# Designing an antibody against an Sm domain-containing protein

The target, a eukaryotic Sm domain-containing protein: MSAEDKVNSEFIASVYGKPVIIGLFTGVIYKGILGSLDGFLNVVLEQAEEYNDGKFVARFNDCFLRGNNIMYIAPNDEI

The starting antibody Fv, numbered sequentially along each chain: VH: QVQLQQSGPELEKPGASVKISCKASGYTFTSSEFNWVKQSHGKSLEWIGLIHAEIDFASYNQKFRGKATLTVDKSSSTAYMDLLSLTSEDSAVYFCARDSYYDYGYEYWGSGTPVTVSS VL: DIELTQSPAIMSASPGEKVTMTCSASSSVGDIHWYQQKSGTSPKRWIYDTSNLASGVPGRFSGSGSGNSYSLTISSVEAEDDATYYCQQLLTAPYTFGSGTKVEIK

All structures and binding effects here are predicted by computation, not measured in a laboratory.

## CDR-H2 and target Asp38

Does a mutant with VH H52N, I55L and Y102D at least match the starting design? Yes, it is predicted to surpass it and becomes the reference. VH Asn52 keeps histidine's hydrogen bond to target Asp38. VH Leu55 extends isoleucine's packing on target Ser36 and Leu37 to Asp38, Asn42 and Phe64, while VH Asp102 gives up a faint touch on target Phe40. VH Glu33 loses its salt bridge to target Arg66 and sits near Asp38. Leucine's broader fit may help, but no change is tested alone.

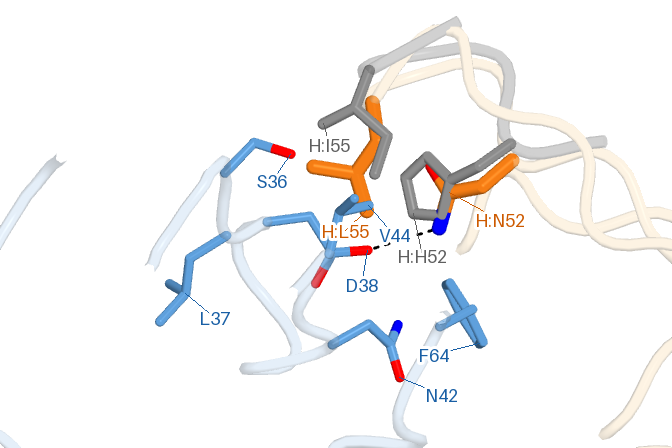
VH I55L and H52N beside target Ser36, Asp38 and Phe64, with old side chains gray, new ones orange and target residues blue. Throughout, dashed lines are the polar contacts of just the one model drawn; the text counts only contacts that most of the models share.

## The loops at target Phe40 and Thr26

Do VH Y101D, VH D103T and VL G30S increase binding, decrease it or leave it unchanged? Predicted binding decreases. VH Tyr101 packs on target Phe40, which aspartate only grazes, so losing the ring is a plausible cost. VH Thr103 drops a faint contact with target Asn68, and VL Ser30 adds little.

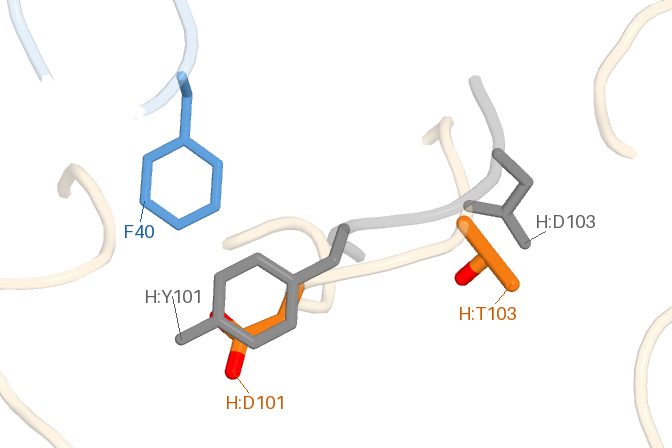
VH D103T and Y101D with target Phe40.

Is a mutant with VH T30I and VL G30Y stronger, weaker or no different? Weaker, in the prediction. VL Tyr30 packs on target Phe25 and Thr26, where glycine hardly reaches, but VH Ile30 loosens threonine's contact with target Phe40. Added packing does not guarantee a gain.

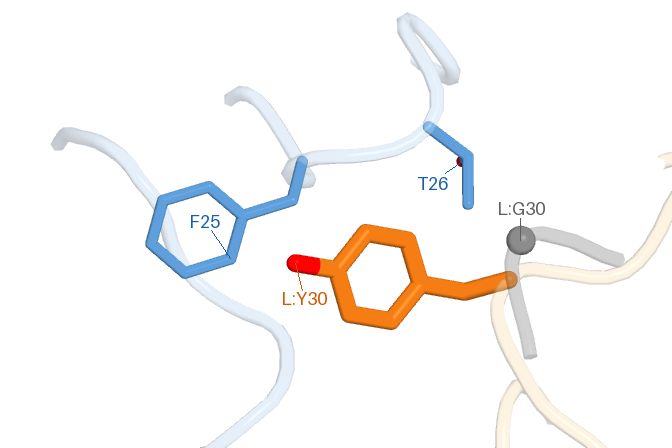
VL G30Y beside target Phe25 and Thr26.

If only improvements are worth keeping, do VH T30I, VH D99H and VL L91I qualify? They don't; computed binding goes down. VH His99 reduces a salt bridge with target Arg66 to a hydrogen bond, and VL Ile91 loses leucine's contact with target Leu24. VH Ile30 again sits loosely at Phe40. Any of these could contribute.

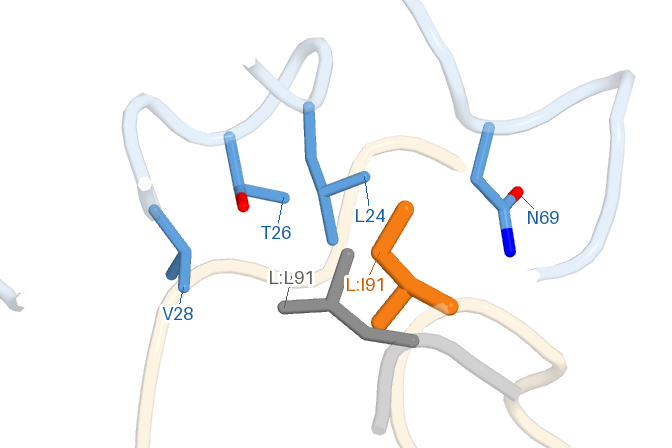
VL L91I among target Leu24, Thr26 and Asn69.

## The patch around target Phe64

Can VH S31F, F57R and Y101M clear the bar set by the reference? No, they are expected to fall short. VH Phe57 packs on target Val44, Asp62 and Phe64. Arginine instead forms salt bridges with target Glu46 and Asp62 and a hydrogen bond to Ser36. VH Phe31 gains packing on Phe40 as VH Met101 loses it, and two VL backbone hydrogen bonds disappear. The new charge pairs apparently cannot offset the losses.

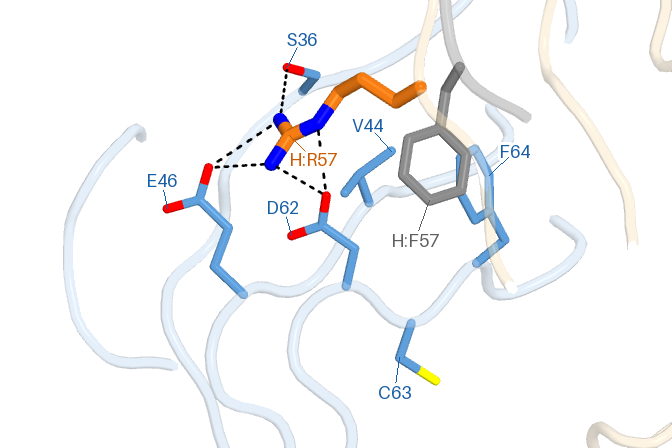
VH F57R with target Ser36, Glu46, Asp62 and Phe64.

What do VH T30M, VH F57V and VL L90D do to binding? They sharply decrease it in the prediction, and no reliable complex emerges. Valine is much smaller than the VH Phe57 ring, and aspartate puts a charge where VL Leu90 packs on target Arg66. VH Thr30, against Phe40, is replaced too, so the cause stays uncertain.

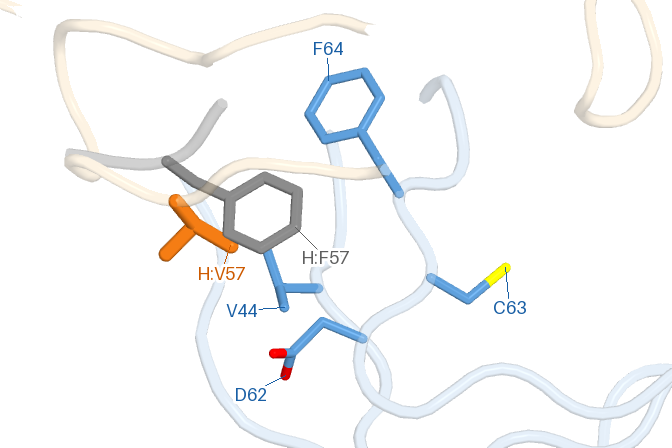
VH F57V near target Val44, Asp62 and Phe64.

Where do VH L50G and F57L belong: stronger, weaker or unchanged? Far weaker, as modelled, without a dependable binding position. Both original side chains pack on target Phe64. Removing one and shrinking the other probably leaves that hydrophobic ring poorly covered.

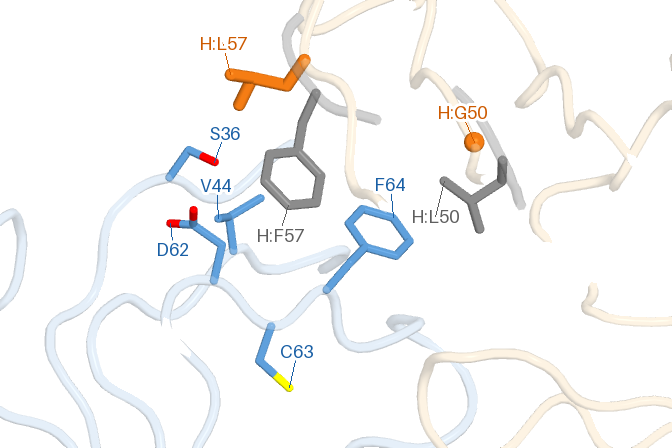
VH F57L and L50G around target Phe64 and Val44.

Do VH N52G, VH F57I and VL T92K earn a place as an improvement? No, predicted binding drops steeply and the pose is unresolved. Glycine cannot supply VH Asn52's side-chain hydrogen bond to Asp38, and isoleucine lacks the flat face of VH Phe57. VL Thr92 only brushes target Tyr30 and Glu50, so lysine's role is unclear.

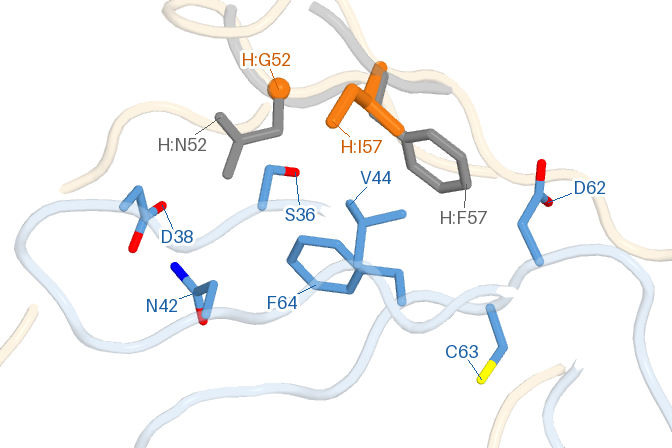
VH F57I and N52G, laid onto the reference pose, near target Asp38, Val44 and Phe64.

Does a mutant with VH F57W, VL G30R and VL L90F hold level with the reference? No, it is predicted to fall far short, with no trustworthy placement. All three changes add bulk, at sites facing target Phe64, Thr26 and Arg66 respectively. Crowding is possible, but there are no reliable contacts to confirm it.

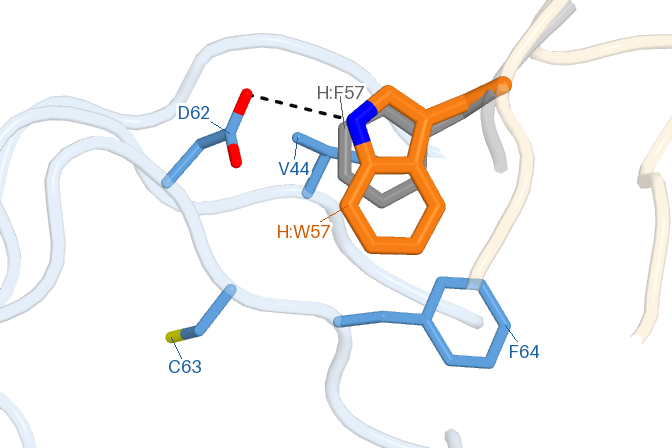
VH F57W near target Val44, Asp62 and Phe64.

## Target Phe40, Asp38 and Arg66

Does binding rise, fall or hold with VH L50D, VH Y101K and VL L91W? It falls heavily in the model. VH Asp50 abandons Phe64, as does the neighboring VH Leu55, and VH Lys101 scarcely reaches Phe40. VL Trp91 trades target Leu24 for Phe25. Putting charges against two aromatic rings is a likely penalty.

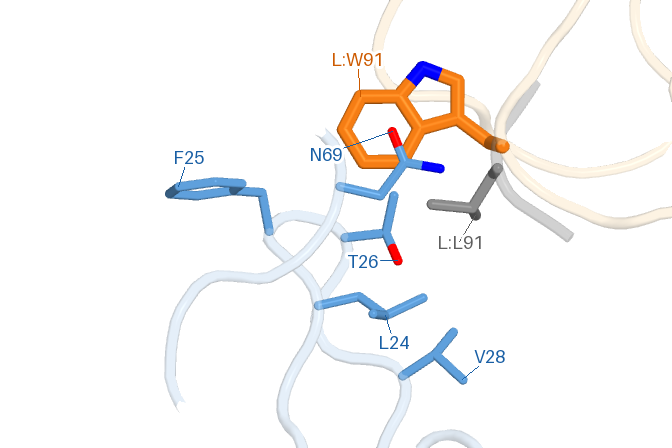
VL L91W beside target Leu24, Phe25, Thr26 and Asn69.

Do VH N52R and D103N make a stronger binder, a weaker one or neither? A weaker one, by prediction. VH Arg52 turns the hydrogen bond with Asp38 into a salt bridge, and VH Glu33 pairs with Arg66 again. However, VH Glu33 leaves Phe64, VH Glu54 stops packing on Asp38, and VH Asn103 loses a slight touch on Asn68. Arginine's length may disturb its neighbors, though the contacts give no clear explanation.

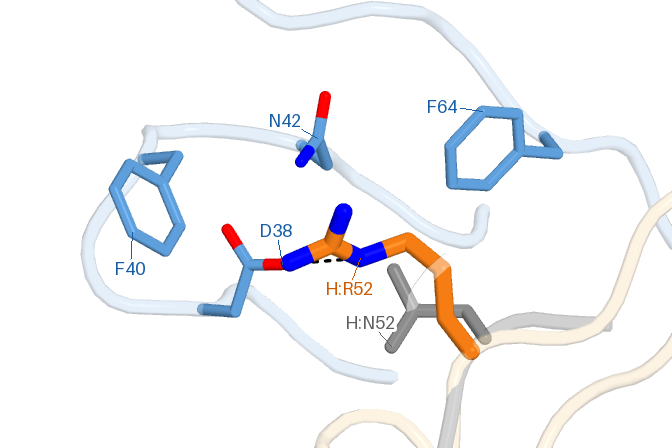
VH N52R with target Asp38, Asn42 and Phe64.

Would VH Y101I with VL V29F pass a test that demands better binding? It wouldn't; expected binding declines. VH Ile101 loses steady contact with Phe40, while VL Phe29, like valine, merely skims Thr26. Hydrophobic character alone seems unable to replace the tyrosine's shape and reach.

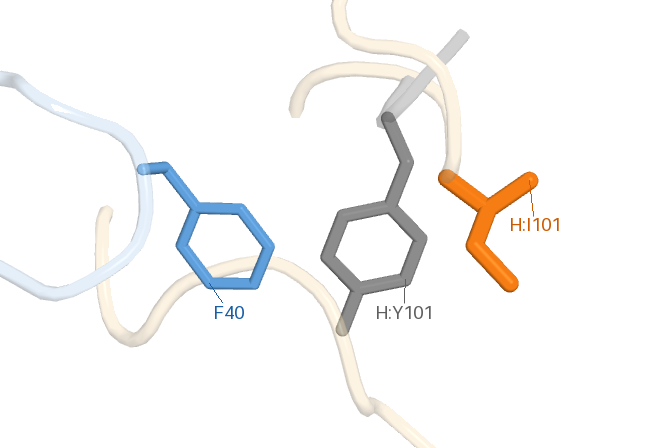
VH Y101I beside target Phe40.

Are VH E33R and VL L90V at least as good as the reference? No, they are computed to be far worse, with no convincing pose. VH Glu33 lies near the like-charged Asp38, but also hydrogen-bonds to Asn42 and packs on Phe64. Arginine could bring a positive charge near target Arg66, while valine shortens the VL side chain resting on that residue. Either might be responsible.

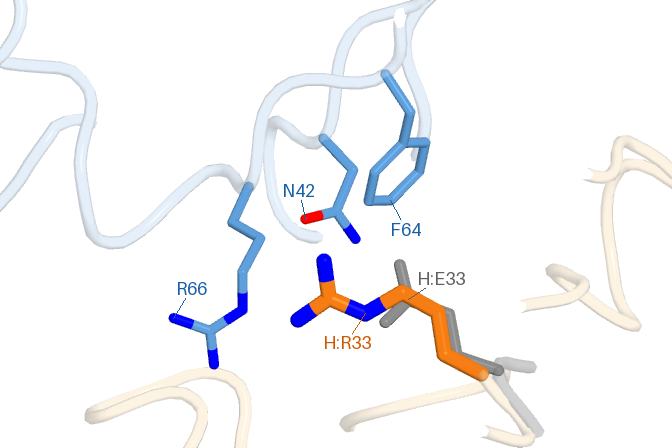
VH E33R, laid onto the reference pose, near target Asn42, Phe64 and Arg66.

Which way do VH E54D, F57S and D103H move binding, if at all? Downward, the model predicts. VH His103 gains hydrogen bonds to Asn42 and Arg66 and packs on Arg66 and Asn68. But VH Ser57 loses the ring's packing, and the shorter VH Asp54 loses a hydrogen bond to the target Gly39 backbone. These losses may mask a useful histidine.

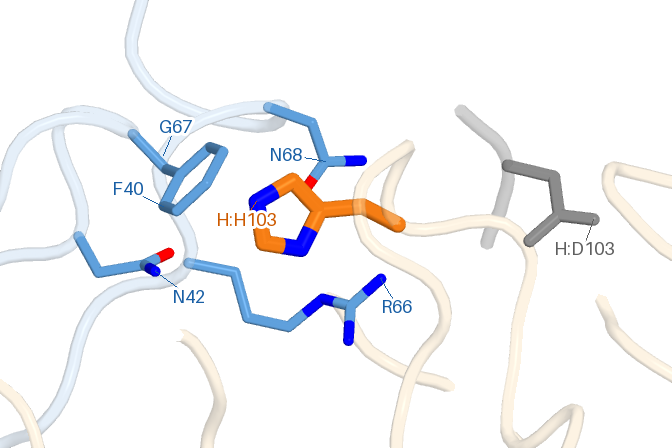
VH D103H near target Asn42, Arg66 and Asn68, with the old binder laid onto the new pose.

## The surfaces at target Ser36 and Val28

Should VH L55Q with VL L91F be sorted as stronger, weaker or unchanged? Much weaker, according to the prediction. VH Gln55 hydrogen-bonds to Ser36 and the Asn42 backbone but gives up leucine's packing on Leu37 and Phe64, among others. VL Phe91 gains target Val28 and stops packing on Asn69. Lost nonpolar fit may outweigh the new bonds.

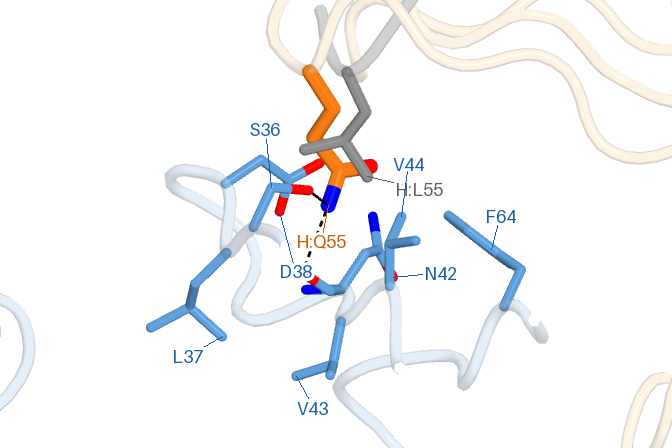
VH L55Q among target Ser36, Asp38, Asn42 and Phe64.

Do VH E33V, N52T and L55I count as an improvement? They don't; predicted binding is about flat, so the reference stays. VH Thr52 still packs on Phe64 but loses the Asp38 hydrogen bond, and VH Ile55 makes only light contacts. VH Val33 gives up its Asn42 bond and Phe64 packing but removes a negative charge near Asp38, which may compensate.

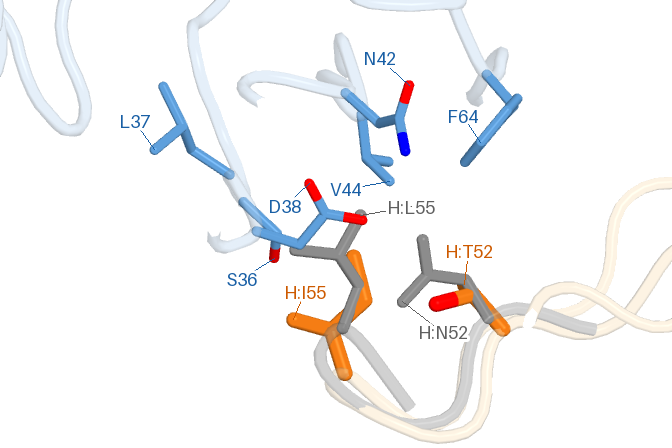
VH L55I and N52T near target Ser36, Asp38 and Phe64.

Do VL D31Y and T92I meet the reference's standard? Yes, they are predicted to exceed it, and this mutant becomes the reference. VL Asp31 has no lasting target contact, whereas tyrosine hydrogen-bonds to Asn68 and Asn69 and packs on Asn69. VL Ile92 replaces threonine's faint contacts with hydrophobic packing on Val28. Both plausibly help by putting underused positions to work.

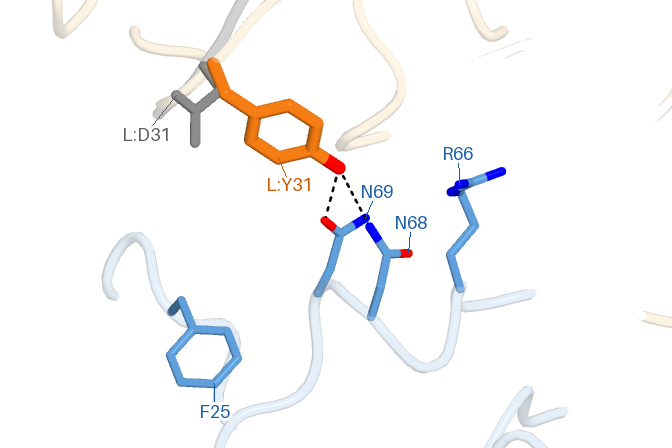
VL D31Y beside target Asn68 and Asn69.

## What this target wants from a binder

The best design carries VH H52N, I55L and Y102D with VL D31Y and T92I, and is predicted to bind far better than the start: VH: QVQLQQSGPELEKPGASVKISCKASGYTFTSSEFNWVKQSHGKSLEWIGLINAELDFASYNQKFRGKATLTVDKSSSTAYMDLLSLTSEDSAVYFCARDSYDDYGYEYWGSGTPVTVSS VL: DIELTQSPAIMSASPGEKVTMTCSASSSVGYIHWYQQKSGTSPKRWIYDTSNLASGVPGRFSGSGSGNSYSLTISSVEAEDDATYYCQQLLIAPYTFGSGTKVEIK

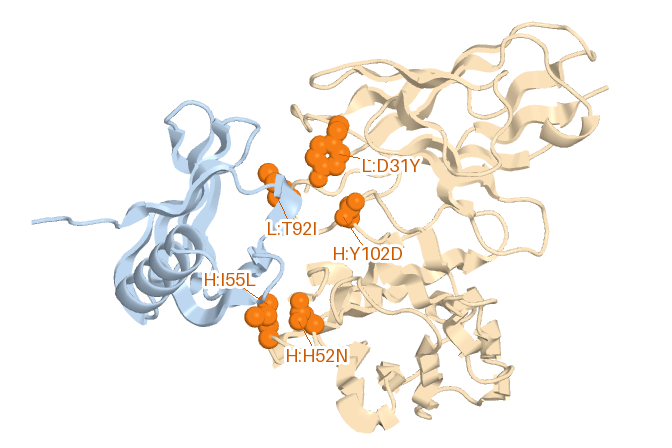
The whole final complex, with the target pale blue, the binder pale orange and side chains that differ from the start as orange spheres.

The predictions favor nonpolar cover over target Phe64 and its neighbors, supplied by VH Leu50, Leu55 and Phe57. Every mutant replacing VH Phe57 fares worse, though each carries other changes too. A compact polar side chain at VH 52 suits Asp38, with VH Glu54 reaching the Gly39 backbone. At Phe40, the predictions favor keeping VH Thr30 and Tyr101, although VH Ser31 provides the clear contact in the final model.

Target Arg66 is met by an acid, VH Asp99, and by packing from VL Leu90 and Tyr95. VL Leu91 fits against Leu24, Thr26 and Asn69, and the backbones of VL 90 and 91 hydrogen-bond to Asn69. The favored extension pairs a hydrogen-bonding aromatic at VL 31, facing Asn68 and Asn69, with an aliphatic side chain at VL 92, facing Val28.

With changes tested only in groups, these preferences remain inferences. The predictions argue against shrinking the side chains around Phe64, placing charges against either phenylalanine, and trading established packing for extra salt bridges or hydrogen bonds.